An arginine stood out at the binding site, a positive charge on a largely helical surface rich in leucines and glutamines. It belonged to the target, the ribbon-helix-helix antitoxin of a Bacteriovoracales toxin-antitoxin system, and the binder was a nanobody. All structures and binding effects here were model predictions, and experiments might show otherwise.

Target sequence: MSNVKSFDEAIQLLRNAVKYSTIENQKHIDLSLVNAGERLEYQKALMVVQSAVSRGEFSQAEVNEKLGII

Starting nanobody: QVQLQESGGGLVQAGGSLRLTCALSERLSSSDLLGWFRQPPGKEREFVATLFQGDGVTHYTDSVKGRFTISRDNAENTLYLQMNSLKTEDTAVYYCAALDLRGRGGAGFTWYWGQGTQVTVSS

The predicted pose of the binder on its target:
Amino acid sequence: MSNVKSFDEAIQLLRNAVKYSTIENQKHIDLSLVNAGERLEYQKALMVVQSAVSRGEFSQAEVNEKLGII
Amino acid sequence: QVQLQESGGGLVQAGGSLRLTCALSERLSSSDLLGWFRQPPGKEREFVATLFQGDGVTHYTDSVKGRFTISRDNAENTLYLQMNSLKTEDTAVYYCAALDLRGRGGAGFTWYWGQGTQVTVSS
Repeated sequence: MSNVKSFDEAIQLLRNAVKYSTIENQKHIDLSLVNAGERLEYQKALMVVQSAVSRGEFSQAEVNEKLGII
Repeated sequence: QVQLQESGGGLVQAGGSLRLTCALSERLSSSDLLGWFRQPPGKEREFVATLFQGDGVTHYTDSVKGRFTISRDNAENTLYLQMNSLKTEDTAVYYCAALDLRGRGGAGFTWYWGQGTQVTVSS
């Protein structure tokens, strides 16, 4: 059984996978930083965040700021 | 800017097989996540299978595990879903999806979706 994370919990989890790219000169989520056994939970967190944006609860810009990406 | 187009859907008897194909317009980076999702009649879109481009590791929702296989042909830039032992509960519109985690469009990260292909499993 999978448990749905809250938006805040999803953000907290996703921050663990944020990486600075010197080639792109920006921060982004990199799932290669996550053990394969844990990766599904990160995927679920991404879906929670996407759903909140789709419902208009947050903009993508607000999500990016909360994650420290771009 | 990634465009995705699904094909291979149709009507099939329970116990049968189908293979869905997704053509991607652009080569995705090793940080991208590829997947198949489905929307059963009257229900929300749900996760079916994913494949992480960087290492090829796959995940499946419990109800399809052992019956469905996600795979990719890097040379053809194509994603597949092999669906065996189909059940009436598998009836849904199936969507190919790609998640661009690098944010190539400057938006942080972006989901791209195909238009969907109908799979109908009759008893």

That arginine, the target's Arg39, formed a salt bridge with Asp55 in the binder's CDR2 loop, while CDR3 reached across to the target's Ile29, Leu46 and Ile69. Each mutant was made from the parent sequence, meaning the best design so far. Swapped residues always belong to the binder, and numbering runs sequentially along each chain, not by an antibody scheme.

## Mutant 1: Prolines in CDR3

The swaps were Ala107 to Pro, Gly108 to Pro and Trp111 to Phe. Ala107's backbone had hydrogen-bonded to target Gln60 and Asn64, Gly108 had made little contact, and Trp111 had rested on target Met47 and Gln50. As a result of the swaps, predicted affinity was lost, and the parent stayed. Pro108 reached target His28 and Ile69, but Phe111 lost Met47. Pro107 made neither hydrogen bond, plausibly because proline lacks a backbone NH.

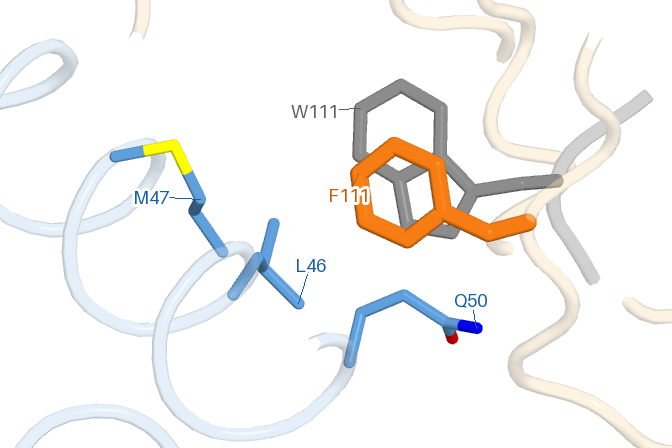
Trp111 to Phe beside target Leu46, Met47 and Gln50, with the old side chain gray, the new one orange and target residues blue. Here and below, any dashes link polar atoms that lie close in one sampled model; the text counts only contacts that most of the models share.

## Mutant 2: Exchanging leucine and phenylalanine

CDR1's Leu33, against target Gln43, went to Phe, Ala107 to Gly, and Phe109, against target Ile29, Leu46, Val63 and Ile69, to Leu. The predicted consequence was weakened binding. Phe33 added target Leu46, but Gly107 lost the bond to Gln60 and Leu109 no longer reached Val63. Leucine may have underfilled this hydrophobic patch.

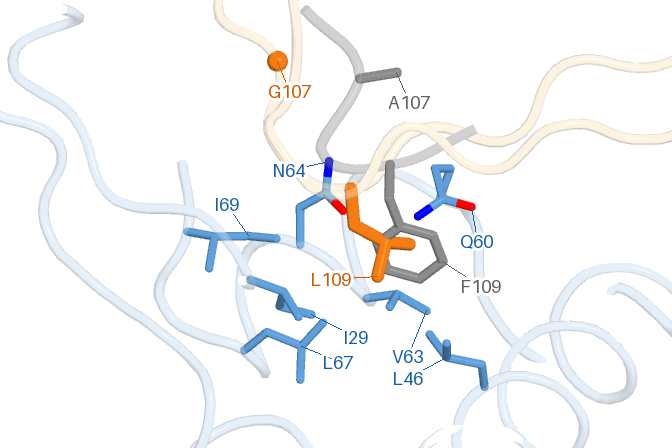
Phe109 to Leu and Ala107 to Gly among target Ile29, Leu46, Val63 and Asn64.

## Mutant 3: Redistributing aromatic rings

Phe52, which lay against target Leu31, Ser32 and Arg39, went to Asn, alongside Gly108 to Phe and Trp111 to Gln. With these swaps adopted, the binder was predicted to hold far more loosely. No reliable pose emerged, so new contacts could not be read. Replacing two packed rings with polar amides was one possible cause.

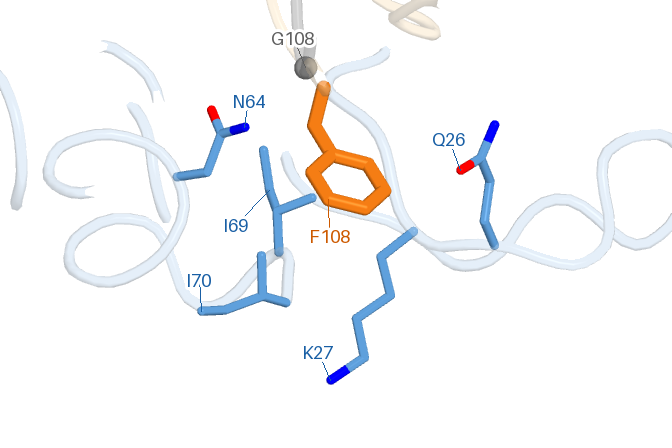
Gly108 to Phe near target Gln26, Lys27, Asn64, Ile69 and Ile70.

## Mutant 4: The CDR3 leucines

Leu99 went to Met, Leu101 to Ile and Gly108 to Ser. Both leucines had touched target Leu46, and Leu101 also Ile29 and Leu31. According to the model, the swaps likely diminished binding. The pose shifted: Met99 kept its contact, but Ile101 left Ile29 and Leu46 for Asp30, and Ala107 lost its bond to Asn64. Branching nearer the backbone may have made isoleucine a poorer fit.

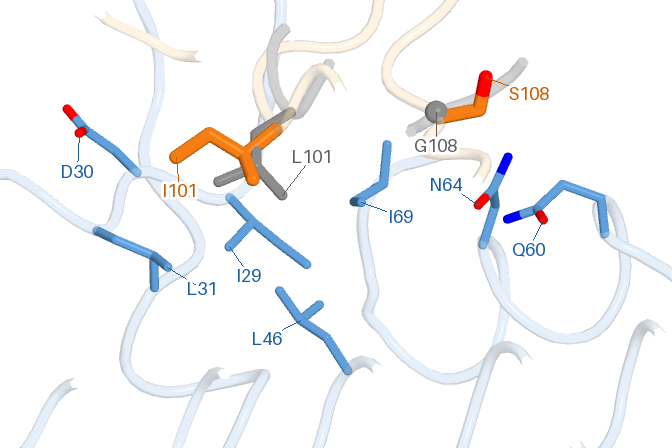
Leu101 to Ile and Gly108 to Ser near target Ile29, Asp30, Leu31 and Asn64.

## Mutant 5: Two hydroxyls and an amide

The swaps were Phe52 to Tyr, Phe109 to Tyr and Gly103 to Asn, the glycine having only grazed target Gln26. As a result, predicted affinity was gained, and this mutant became the parent sequence. Tyr52 kept the old contacts, while Tyr109 held only target Ile29 and Leu46, and the binder's Arg102 lost its salt bridge to target Glu24. Asn103 settled against Gln26 and hydrogen-bonded to the backbone of target Lys27 and Ile69. Linking these two segments plausibly outweighed the losses, although no swap was tested alone.

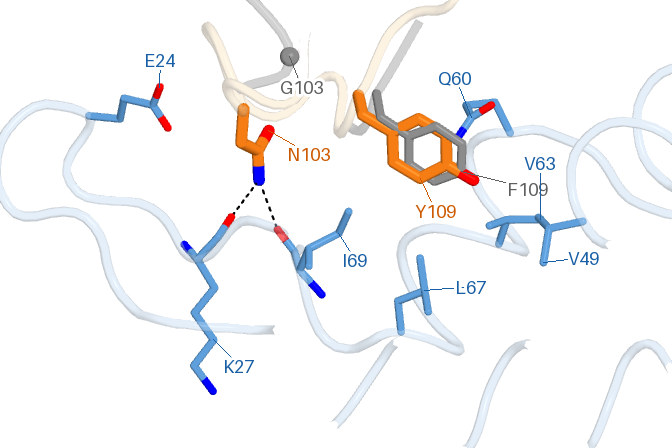
Phe109 to Tyr and Gly103 to Asn near target Glu24, Lys27, Val63 and Ile69.

## Mutant 6: Charges in CDR2

Tyr52 went back to Phe, Asp55 to Thr and Val57 to Arg. All three had been near target Arg39, with Asp55 forming the salt bridge. The predicted consequence was greatly weakened binding, without a trustworthy pose. Phe52 had been accommodated before, so suspicion fell on removing an acid and adding a positive charge beside Arg39.

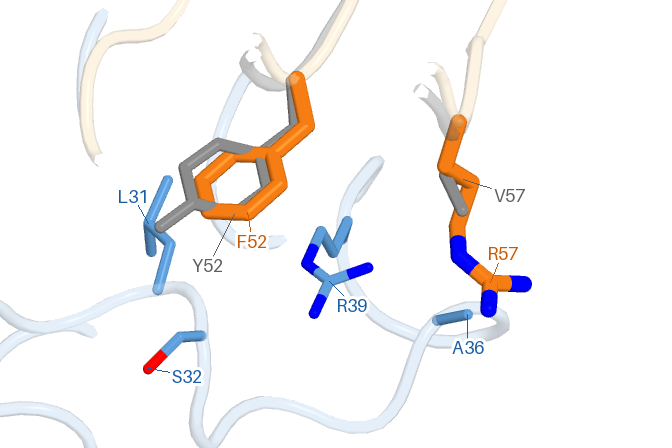
Tyr52 to Phe and Val57 to Arg, laid onto the parent's pose, near target Leu31, Ser32, Ala36 and Arg39.

## Mutant 7: Hydrophobic side chains in two loops

Tyr52 went to Leu, His59 to Phe and Ala107 to Trp. His59 had touched target Arg39 and Leu40 and hydrogen-bonded to the backbone of Ala36. Once these swaps were adopted, the binder was predicted to bind more tightly, and it became the parent sequence.

Phe59 spread across target Leu40, Gln43, Lys44 and Met47, Leu52 met Arg39 and Gln43, and Trp107 kept the backbone bond to Asn64. The binder's Thr50 gained a backbone hydrogen bond to Gln43, and framework Phe37 and Phe47 reached target Gln50 and Met47, respectively. Closer seating along this helix seemed the likely benefit, though the credit could not be divided.

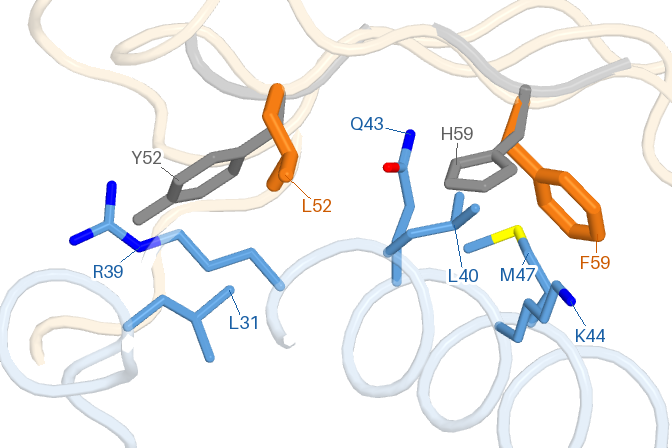
His59 to Phe and Tyr52 to Leu, with the old binder laid onto the new pose, near target Arg39, Leu40, Gln43 and Met47.

## Mutant 8: CDR1 and CDR3 together

Leu33 went to Ser, Gly108 to Pro and Tyr109 to Phe. Leu33 had touched target Gln43, and Tyr109 by now lay against target Ile29, Gln60, Leu67 and Ile69. The model suggested much diminished binding. Phe109 and Pro108 both found packing partners, but Ser33 left Gln43, Thr50 lost a hydrogen bond to it, and Asn103 lost both of its own. The added packing apparently could not compensate.

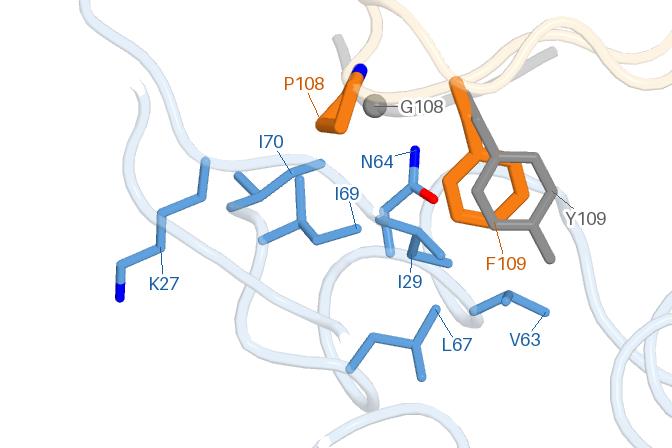
Tyr109 to Phe and Gly108 to Pro near target Ile29, Val63, Leu67, Ile69 and Ile70.

## Mutant 9: Around target Gln43

Thr50 went to Leu, Val57 to His and Gly106 to His. Thr50 and the Val57 backbone had hydrogen-bonded to target Gln43, while Gly106 had hardly touched the target. As a result, much predicted affinity was lost, and no dependable pose remained. Leucine lacks threonine's hydroxyl, and the added bulk may have crowded Gln43.

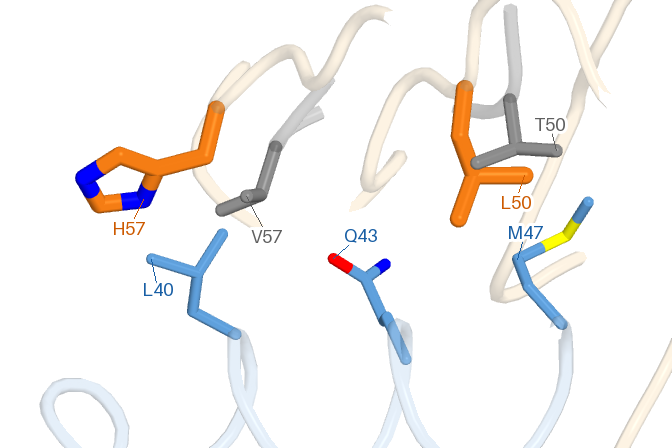
Thr50 to Leu and Val57 to His beside target Leu40, Gln43 and Met47.

## Mutant 10: Revisiting earlier residues

Leu52, against target Arg39 and Gln43, returned to Phe, and the hydrogen-bonding Asn103 to Gly, while Gly108 went to Pro. The computed consequence was much weaker binding. Phe52 recovered target Leu31 and Ser32, but Gly103 made no hydrogen bonds, Phe59 lost Met47, and Thr50 lost its backbone bond to Gln43. Features of both earlier gains had disappeared, which probably explained the drop.

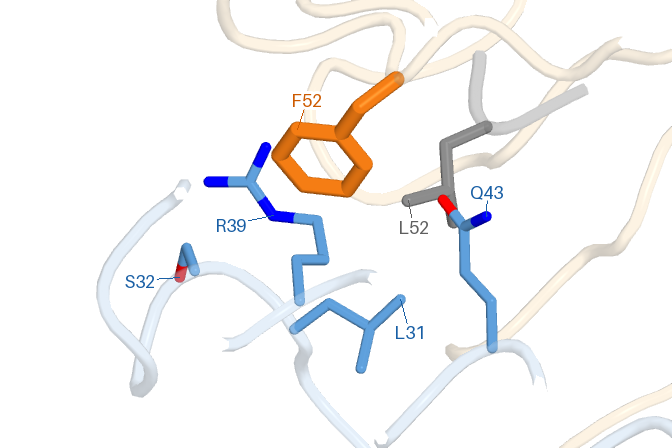
Leu52 to Phe near target Leu31, Ser32, Arg39 and Gln43.

## Mutant 11: Lightly engaged positions

Thr58 went to Ile, Gly106 to Tyr and Gly108 to Phe; all three had only brushed the target. With these in place, the modelled binder held far more loosely. Only Phe108 packed, against target Gln26, Lys27 and Ile69, while Asn103 lost its bond to Lys27 and Phe59 lost Gln43. The glycines may have allowed a loop shape that larger residues disturbed.

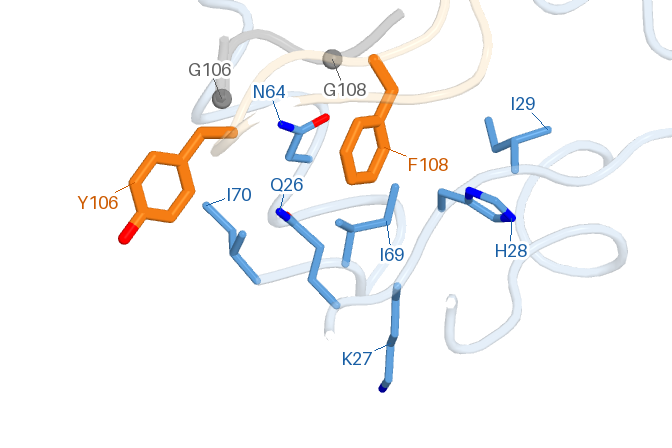
Gly108 to Phe and Gly106 to Tyr, with the old binder laid onto the new pose, near target Gln26, Lys27, Ile69 and Ile70.

## Mutant 12: Tyrosines by the strand

Phe59 went to Leu, Leu101 to Tyr and Asn103 to Tyr. Phe59 had spanned target Leu40 to Met47, and Leu101 had touched target Ile29 and Leu31. From what the model said, binding likely fell steeply. Leu59 missed Met47, and the tyrosines made backbone bonds to target His28 and Gln26 in place of the old contacts. Their rings may have been too large for the positions.

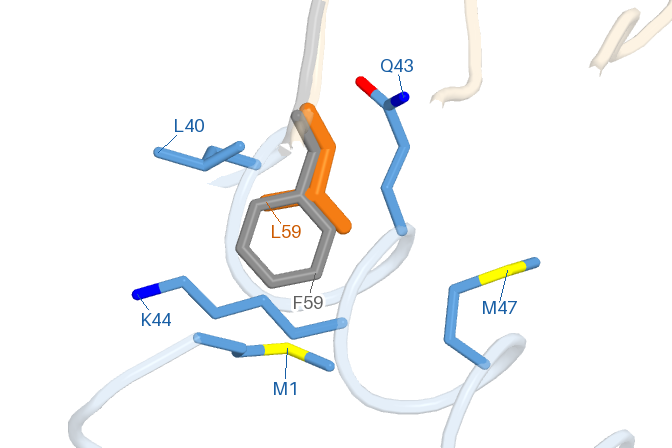
Phe59 to Leu beside target Leu40, Gln43, Lys44 and Met47.

## Mutant 13: Methionine and loop charges

Phe59 went to Met, Arg104 to Lys and Gly106 to Asp, the last two having been marginal to the interface. As a result, predicted affinity dropped sharply. Met59 kept all the ring's partners, and Lys104 and Asp106 remained marginal. The swapped residues' contacts thus explained little, but Asn103 lost both hydrogen bonds, suggesting a disturbed CDR3.

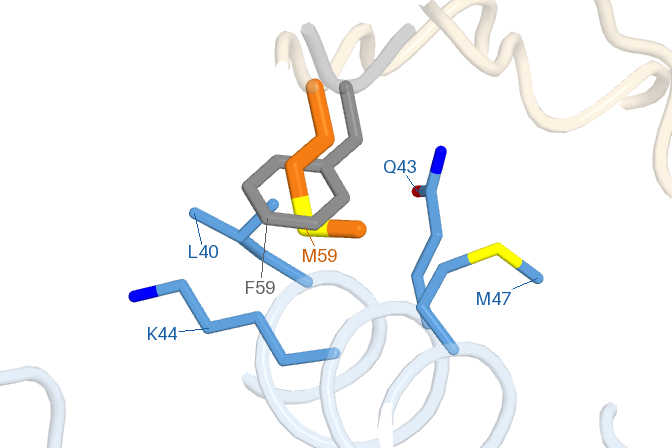
Phe59 to Met beside target Leu40, Gln43, Lys44 and Met47.

## Mutant 14: Facing target Arg39

Leu52 went to Thr and Asp55 to Pro, both former partners of target Arg39, and Gly106 went to Tyr. The predicted consequence was greatly weakened binding. Thr52 and Pro55 scarcely reached the target, and Tyr106 found no lasting contact. Arg39 had lost both packing and its countercharge, a likely reason.

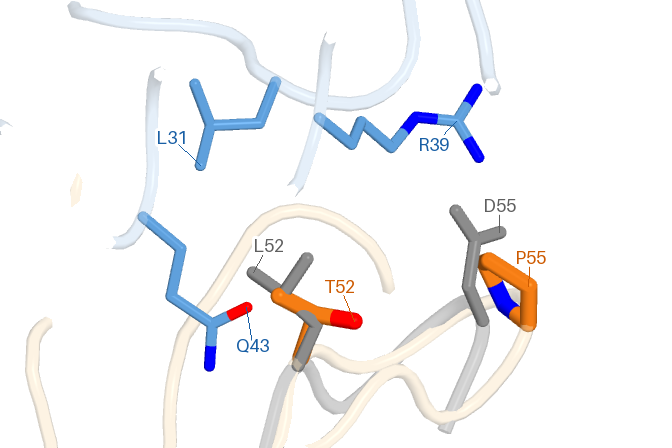
Leu52 to Thr and Asp55 to Pro near target Leu31, Arg39 and Gln43.

## Mutant 15: Two charge reversals

The salt-bridging Asp55 went to Lys, the peripheral Arg104 to Glu, and the well-packed Tyr109 to Val. Once so altered, the binder was expected to bind far more loosely. It had no credible pose. Lysine could have repelled target Arg39, and valine could have left the hydrophobic patch underfilled.

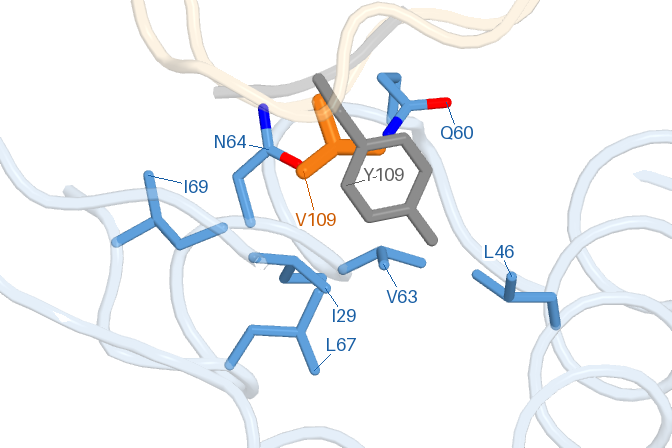
Tyr109 to Val among target Ile29, Leu46, Val63, Leu67 and Ile69.

## Mutant 16: Resizing CDR3 side chains

Leu99 went to Met, Leu101 to Val and Tyr109 to Trp, all at positions touching the target's hydrophobic residues. The model indicated that binding likely suffered greatly. Trp109 packed extensively, even reaching target Leu14, but Val101 lost Leu31, Asn103 its bond to Lys27, and Thr50 its backbone bond to Gln43. The larger ring may have been accommodated at its neighbors' expense.

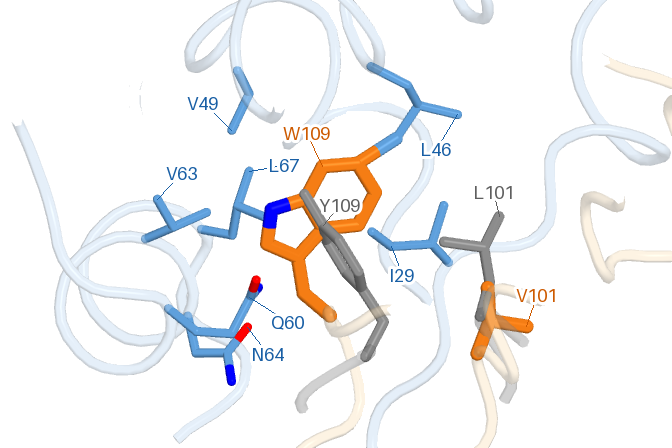
Tyr109 to Trp and Leu101 to Val among target Ile29, Leu46, Val49, Val63 and Leu67.

## Mutant 17: Polar groups in CDR2

Thr50 went to Ser, Leu52 to Arg and Phe59 to Tyr; each had contacted target Gln43. As a result, a great deal of predicted affinity was lost, and the pose was too uncertain to interpret. A positive charge beside target Arg39 was one plausible cause.

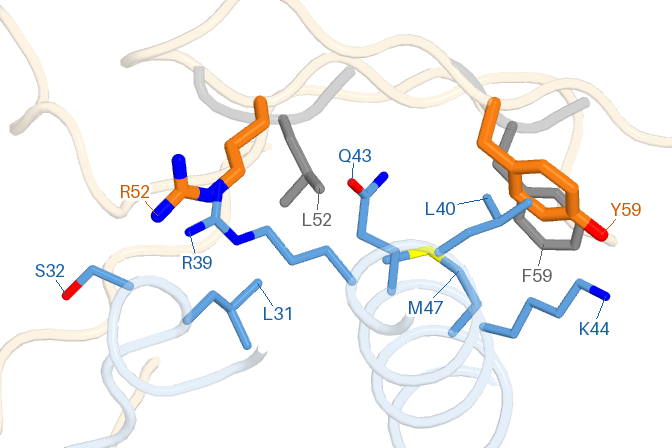
Phe59 to Tyr and Leu52 to Arg near target Arg39, Leu40, Gln43 and Met47.

## Mutant 18: Rings for charges

Asp55, the partner of target Arg39, went to Trp, the loosely engaged Arg102 to Tyr, and Gly108 to Pro. The modelled consequence was much weaker binding. Trp55 lay against target Ser32 and Arg39, Tyr102 against His28, and Pro108 against Gln26 and Ile69. This packing apparently could not replace the salt bridge and the lost hydrogen bonds of Asn103 and Trp107.

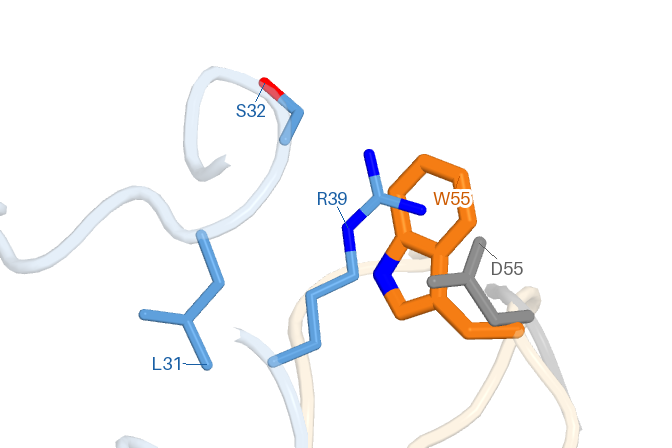
Asp55 to Trp beside target Leu31, Ser32 and Arg39.

## What the predictions favored

The best design was mutant 7, carrying Leu52, Phe59, Asn103, Trp107 and Tyr109. It was predicted to bind far better than the starting nanobody, with moderate confidence in its interface.

Final nanobody: QVQLQESGGGLVQAGGSLRLTCALSERLSSSDLLGWFRQPPGKEREFVATLLQGDGVTFYTDSVKGRFTISRDNAENTLYLQMNSLKTEDTAVYYCAALDLRNRGGWGYTWYWGQGTQVTVSS

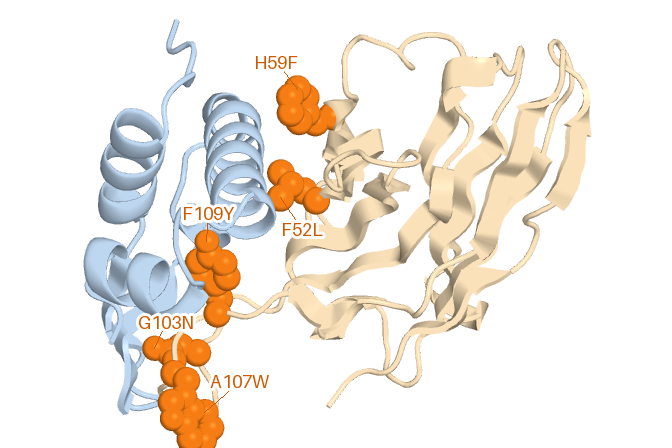
The final complex, with the target pale blue, the binder pale orange and side chains that differ from the start as orange spheres.

Because swaps always came in groups, these preferences remained inferences. In CDR2, the predictions favored an acid at 55 facing target Arg39, a small hydrogen-bonding threonine at 50 for target Gln43, leucine at 52, and phenylalanine at 59 spanning target Leu40 to Met47. In CDR3, they favored leucines at 99 and 101 and tyrosine at 109 for the hydrophobic surface around target Ile29 and Leu46. They also favored an amide at 103 bridging the target backbone at Lys27 and Ile69, a backbone at 107 free to bond with target Asn64, and tryptophan at 111 over target Met47 and Gln50.

They disfavored positive charge near Arg39, replacing the glycines at 106 and 108, and extra packing gained at the cost of the salt bridge or the hydrogen bonds.